# Mutating a nanobody against a Pantoea HEAT repeat protein

The surface this nanobody covers is made of helices and adjoining loops, with hydrophobic side chains lying among acidic ones. It belongs to a HEAT repeat domain-containing protein from Pantoea.

Target sequence: MGSVEDTNENALELIGSITRQILLNSPKVSKEDLINALNKLSRDTDDWYVKAACLRALQMLKNRLH

Starting nanobody: QVQLQESGGGLVQAGGSLRLSCAASGTTLGNKRVGWYRQAPGKEREFVATIASFNVKVYADSVKGRFTISRDNAKNTVYLQMNSLKPEDTAVYYCAVAVGRRSRSPDDYDYWGQGTQVTVSS

Predicted starting complex, target first:
């Protein structure tokens, strides 16, 4: 029942949260690090809303490829 | 034993604001999915808002832009900030938590609070 606006906001929040988590153990965060973490979370989560946010975040990071 | 206690309800004039709290004991709310629901007399319980892991939030269309769900893990509490209240927001508000780790329906929760009354006068 979430809107596109909710999904976009959740995706940005998720990217920020994962970035912060990676920085706890590394001095840098690459785009590839974020993509790998999001793919893992998408596979591992049992929460429908979190999975939707992951998939949207992946879309944003990949910048619509053609 | 898991218990949820809602508070912060009351009587308010239209256009006013209230902040509801859902405090938990017997479990940590942490990254768990917590939802707010409401039920007006003679109506079915309806979804208001949910906060899930990683601060993922979803709102019912009727409250989007007016209500904000948040969590304070240090206080083991989830909040519902309700602004620009309307008479149709009058209901008993319930919080609920899902503690299981299996995939579930978005509306499937393990524990519910007893509710707090919100009354919005015109």
């Amino acid at each position: 029942m979430g809107s596109v606006e909710d999904t976009n906001e959740n995706a940005l929040e998720l990217i920020g949260s994962i970035t912060r988590q990676i920085l706890l153990n590394s001095p840098k965060v690459s785009k590839e690090d974020l993509i790998n973490a999001l793919n893992k979370l998408s596979r591992d989560t049992d929460d429908w809303y979190v999975k939707a946010a992951c998939l949207r975040a992946l879309q944003m990071l990949k910048n619509r490829l053609h | 034993q898991v218990q949820l206690q809602e508070s912060g309800g009351g009587l308010v004039q239209a256009g006013g604001s209230l902040r509801l709290s859902c405090a938990a004991s017997g479990t940590t709310l942490g990254n768990k999915r917590v939802g707010w629901y409401r039920q007006a007399p003679g109506k079915e319980r309806e979804f208001v808002a949910t906060i899930a892991s990683f601060n993922v939030k979803v709102y019912a269309d009727s409250v989007k832009g007016r209500f904000t769900i948040s969590r304070d893990n240090a206080k083991n509490t989830v909040y519902l900030q309700m602004n620009s209240l309307k008479p149709e927001d009058t209901a008993v508000y319930y919080c609920a938590v899902a503690v299981g780790r299996r995939s579930r329906s978005p509306d499937d929760y393990d524990y519910w609070g007893q509710g707090t009354q919100v009354t919005v006068s015109s």

Numbering runs sequentially along each chain, without an antibody scheme. All structures and outcomes here come from computation, not experiment. Each variant is made from the baseline, the best design so far, and compared with it. Mutations are always in the binder.

## Y59L + R101K

Tyr59 in CDR2 grazes target Asp6, and Arg101 in CDR3 grazes target Asp46. Would predicted binding suffer with Y59L + R101K?

No, it would hold steady, and the baseline stays. Both replacements touch the target only lightly, while framework Phe47 gains packing on target Met1. Neither original side chain seems essential.

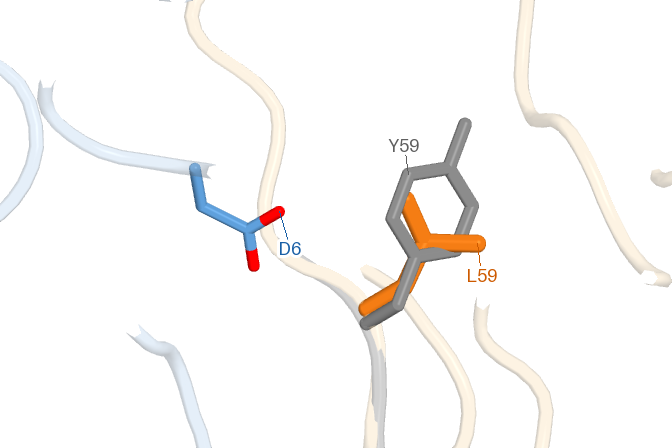
Y59L beside target Asp6, with the old side chain gray, the new one orange and target residues blue. The close-ups each come from a single predicted structure, whose polar contacts are dashed; the description keeps to bonds found in a majority of the models.

## K57R

Lys57 in CDR2 makes a backbone hydrogen bond with target Asn10. How does K57R fare in the prediction?

It fares about equally and is not kept. Arginine preserves the bond and is likewise long and positive, which probably makes the two interchangeable.

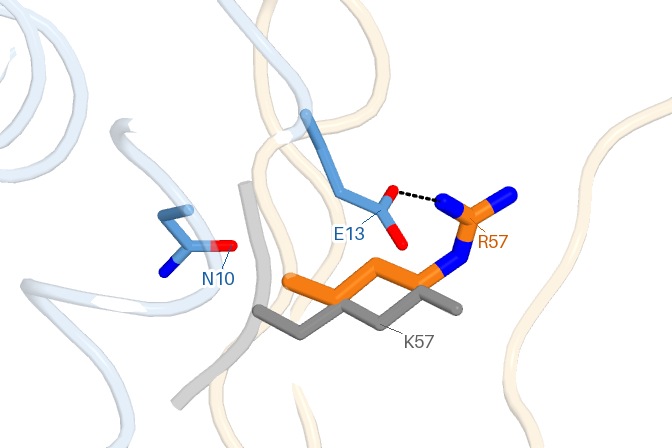
K57R near target Asn10 and Glu13.

## K57Q + Y59G

Lys57 bonds to target Asn10, and Tyr59 brushes target Asp6. Does K57Q + Y59G improve predicted affinity?

No, it is poorer, and the model cannot place the binder reliably. Either the lost charge or a glycine loosening the backbone could be responsible.

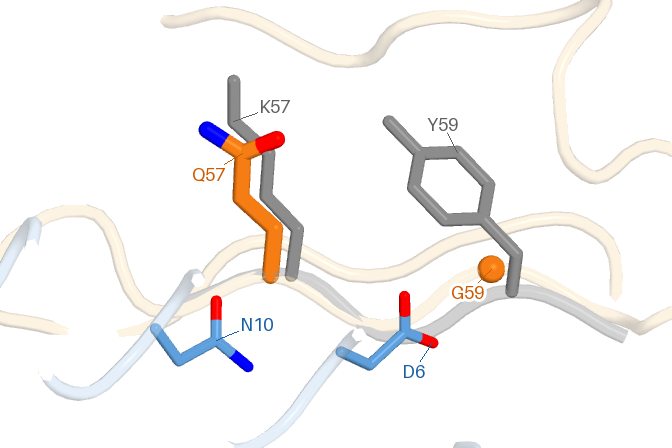
K57Q + Y59G with target Asp6 and Asn10.

## S53I + K57T

Ser53 in CDR2 just reaches target Val50, while Lys57 bonds to target Asn10. Would S53I + K57T hurt modelled binding?

Yes, it would, and no dependable pose emerges. Position 57 again loses its charge, though the bulkier isoleucine may also interfere.

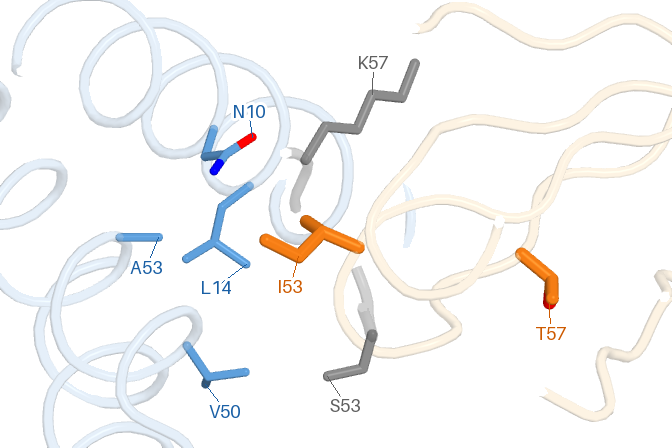
S53I + K57T with target Asn10, Leu14, Val50 and Ala53.

## R101H + R104S

Both CDR3 arginines lightly touch target Asp46. How does R101H + R104S compare in the model?

It fares about equally, so the baseline stands. His101 hydrogen-bonds to target Asp46, and Ser104 grazes target Trp48. Binder Phe47 and Tyr59 also engage target Met1 and Asp6, respectively. These gains may offset the loss of positive charge.

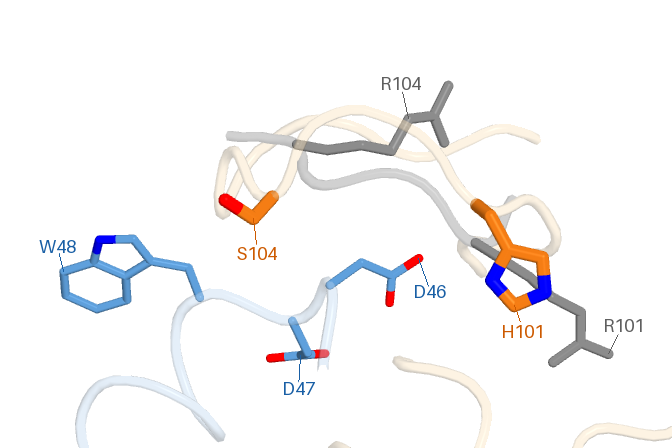
R101H + R104S near target Asp46, Asp47 and Trp48, with the old binder laid onto the new pose.

## V58I

Val58 in CDR2 rests against target Tyr49. Does V58I give better predicted affinity?

No, poorer affinity, with an uncertain pose. Isoleucine adds only one carbon, so space here is probably tight.

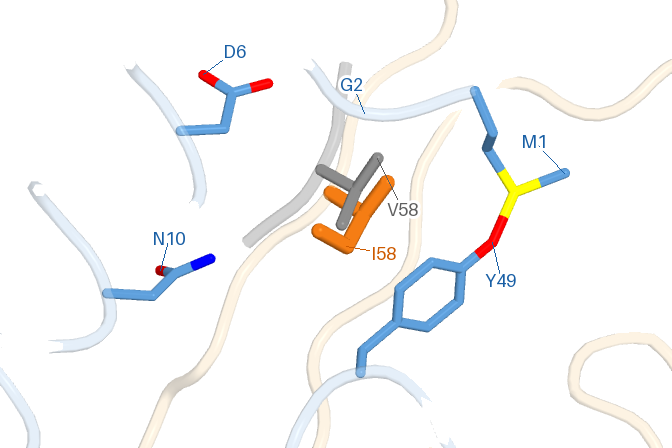
V58I among target Met1, Gly2, Asp6, Asn10 and Tyr49.

## K57N

Lys57 has its backbone hydrogen bond to target Asn10. Would computed binding suffer with K57N?

Yes, and the binder's placement becomes unreliable. A backbone bond alone does not explain this. Since arginine is tolerated and variants with glutamine, threonine or asparagine lose ground, length and positive charge likely matter on this acidic surface.

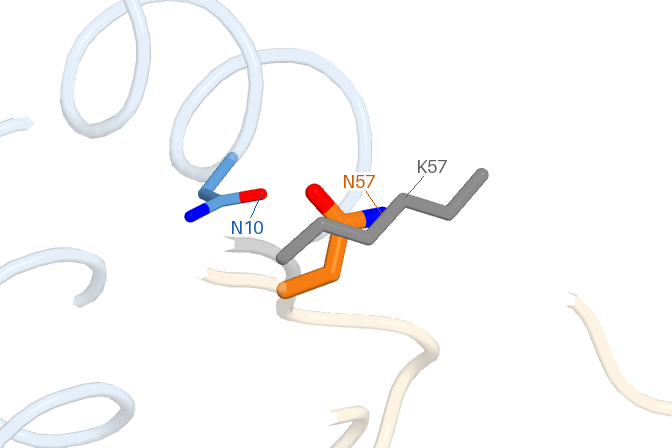
K57N beside target Asn10.

## R102K

Arg102 in CDR3 forms a backbone hydrogen bond with target Asp46. How is R102K expected to fare?

About equally, leaving the baseline unchanged. Lysine retains the bond and the charge, which plausibly suffices, and binder Tyr59 adds a backbone hydrogen bond with target Asp6.

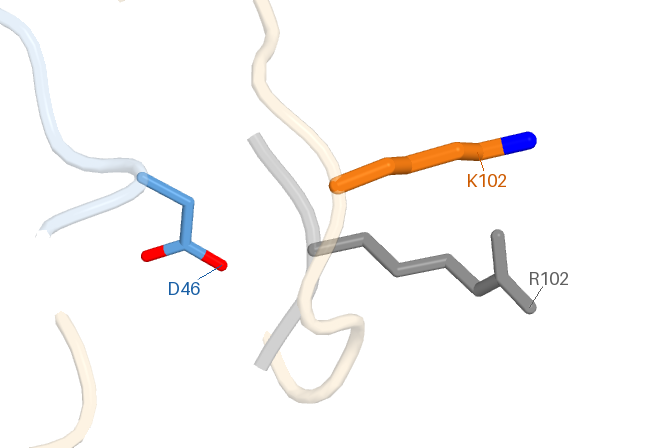
R102K beside target Asp46.

## V56Y + R104A

Val56 in CDR2 nestles against target Asn10, Tyr49 and Val50, while Arg104 skims target Asp46. Does V56Y + R104A raise predicted affinity?

No, it falls, and no convincing complex forms. An earlier variant tolerates losing Arg104, so crowding by the tyrosine ring is the likelier cause.

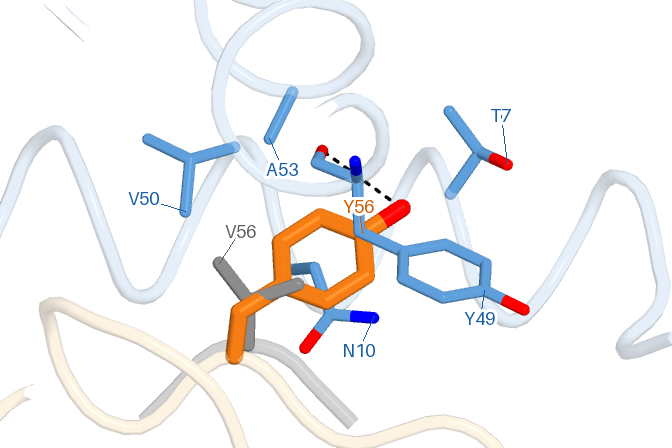
V56Y among target Thr7, Asn10, Tyr49, Val50 and Ala53.

## A52F + R102N

Ala52 in CDR2 grazes target Asp47 and Val50, and Arg102 bonds to target Asp46. Would A52F + R102N weaken predicted binding?

Yes, and the pose is left in doubt. Phenylalanine may not fit, or the charge at 102 may be missed; this pair cannot tell us which.

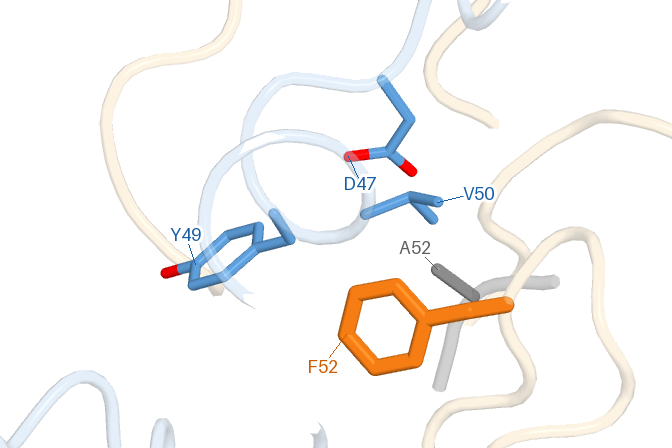
A52F near target Asp47, Tyr49 and Val50.

## V56N

Val56 contacts target Asn10, Tyr49 and Val50. How does V56N fare in the model?

It fares worse, with no trustworthy placement. Asparagine is close to valine in size but polar, suggesting that this spot needs a hydrophobic side chain.

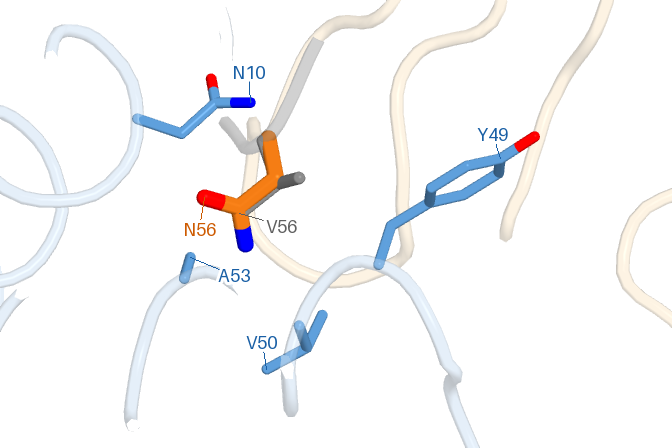
V56N near target Asn10, Tyr49, Val50 and Ala53, with the variant laid onto the earlier design's pose.

## V58A + S105G

Val58 leans on target Tyr49, while Ser105 in CDR3 has no steady target contact. Does V58A + S105G offer better predicted affinity?

Yes, better affinity, and this becomes the baseline. Ala58 still meets target Tyr49, and Gly105 brushes target Trp48. Binder Arg33 (CDR1) and Phe47 gain packing on target Asp47 and Met1, respectively, and Tyr59 gains a backbone hydrogen bond with target Asp6. Smaller residues may let the binder settle closer, though neither mutation is tested alone.

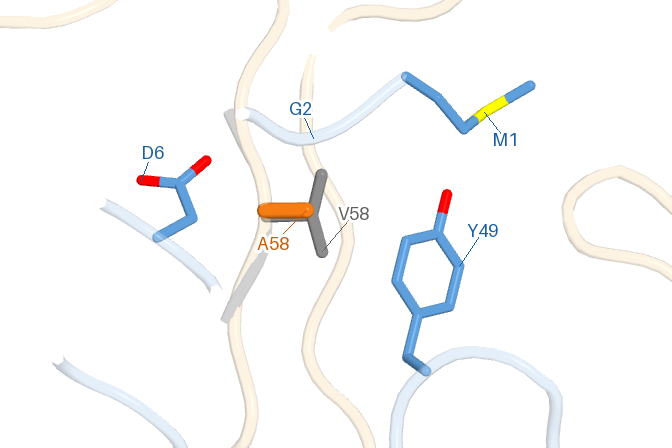
V58A with target Met1, Gly2, Asp6 and Tyr49.

## T50L + V56H

Thr50 in CDR2 sits against target Tyr49, and Val56 now packs against target Asn10 and Tyr49. Would T50L + V56H harm modelled binding?

Yes, severely, and the model finds no reliable pose. Leucine could crowd the target's tyrosine, and histidine brings a polar ring to an apparently hydrophobic spot.

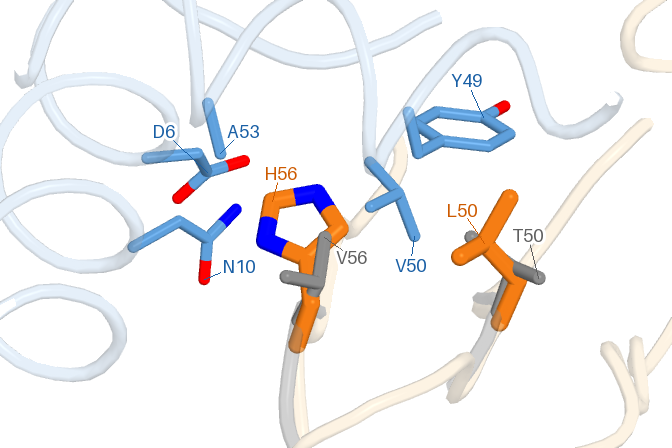
T50L + V56H near target Asp6, Asn10, Tyr49, Val50 and Ala53, with the variant laid onto the earlier design's pose.

## V56L

Val56 lies against target Asn10 and Tyr49. How does V56L fare in the prediction?

It fares far better and becomes the baseline. Leu56 packs against target Asn10, Glu13 and Val50, although binder Arg33 loses its packing on target Asp47. Leucine probably fills the space more fully than valine, without asparagine's polarity or a ring's rigid bulk.

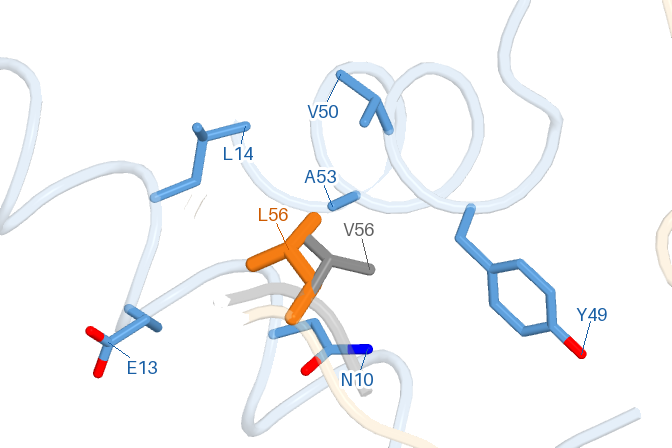
V56L among target Asn10, Glu13, Leu14, Tyr49, Val50 and Ala53.

## F54Y + A58V

Phe54 in CDR2 covers target Leu14, Leu41 and Val50, while Ala58 meets target Asp6 and Tyr49. Does F54Y + A58V improve computed affinity?

No, it is poorer. Tyr54 keeps the same partners, and binder Pro106 gains a backbone hydrogen bond with target Tyr49, but Val58 loses the packing on target Asp6. The larger residue at 58 may hold the binder off, or the new hydroxyl may suit the hydrophobic patch poorly.

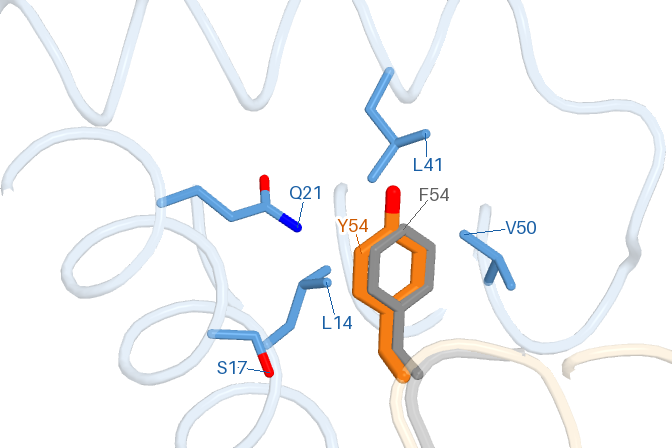
F54Y with target Leu14, Ser17, Gln21, Leu41 and Val50.

## A98V + S103P

In CDR3, Ala98 makes no lasting target contact, and Ser103 skims target Asp46. Would predicted binding suffer with A98V + S103P?

No, it would improve, and both mutations join the baseline. Neither new residue adds contact itself. However, binder Arg33 regains packing on target Asp47, Arg102 re-forms its backbone hydrogen bond with target Asp46, and Arg104 bonds backbone to backbone with target Trp48. The pair may steady the loop in a favorable shape.

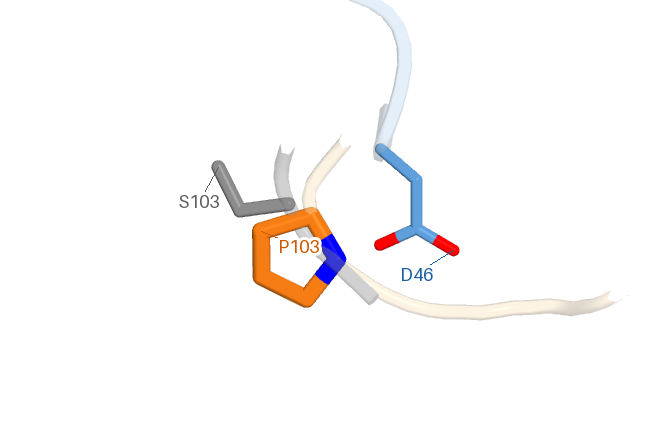
S103P beside target Asp46.

## S53I + L56F

Ser53 grazes target Val50, and Leu56 packs against target Asn10, Glu13 and Val50. How does S53I + L56F fare in the model?

It fares far worse. Ile53 presses on target Val50, Phe56 reaches target Leu14 and Ala53, and binder Ala52 meets target Tyr49. Yet binder Phe54 loses target Leu14, Arg33 loses its packing on target Asp47, and Arg104 loses its bond to target Trp48. The added bulk probably displaces more useful contacts.

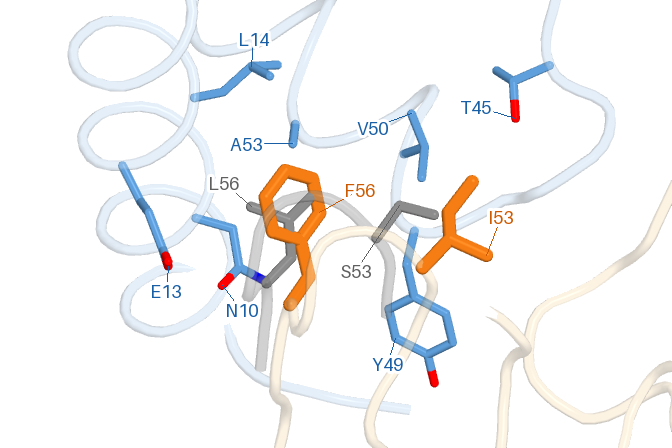
S53I + L56F among target Asn10, Glu13, Leu14, Thr45, Tyr49, Val50 and Ala53.

## What this target wants

The best design carries V56L + V58A + A98V + S103P + S105G. It is predicted to bind far better than the start, with a confidently modelled interface.

Final sequence: QVQLQESGGGLVQAGGSLRLSCAASGTTLGNKRVGWYRQAPGKEREFVATIASFNLKAYADSVKGRFTISRDNAKNTVYLQMNSLKPEDTAVYYCAVVVGRRPRGPDDYDYWGQGTQVTVSS

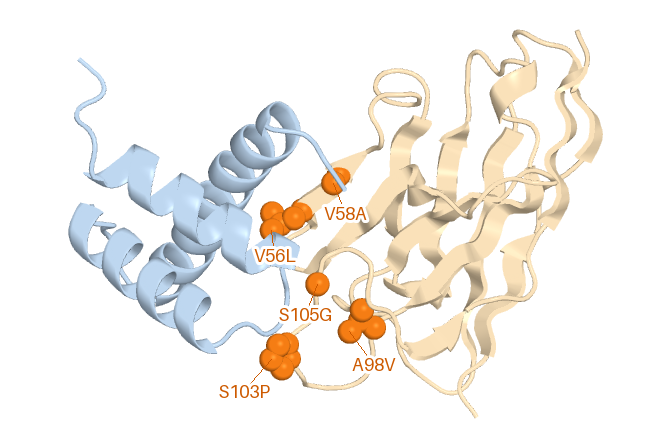
The final complex, with the target pale blue, the binder pale orange and side chains that differ from the start as orange spheres.

The predictions favor a closely fitted, hydrophobic CDR2. Binder Leu56, the clearest individual gain, lies against target Asn10, Glu13 and Val50. Phe54 covers target Leu14, Leu41 and Val50, while the small Thr50 and Ala58 meet target Tyr49. Position 57 does best with lysine or arginine.

Around this core, positive side chains meet acidic ones: binder Arg33, Lys64 and Arg101 form salt bridges with target Asp47, Asp6 and Asp46, respectively, though Arg101 appears replaceable. In CDR3, Arg102, Arg104 and Pro106 make backbone hydrogen bonds along target Asp46, Trp48 and Tyr49, perhaps helped by Val98, Pro103 and Gly105.

The predictions disfavor polar asparagine at 56, shorter neutral residues at 57 and added bulk at 58. Rings at 56, larger residues at 50, 52 or 53, and tyrosine at 54 also look unfavorable, though each is seen only alongside another mutation.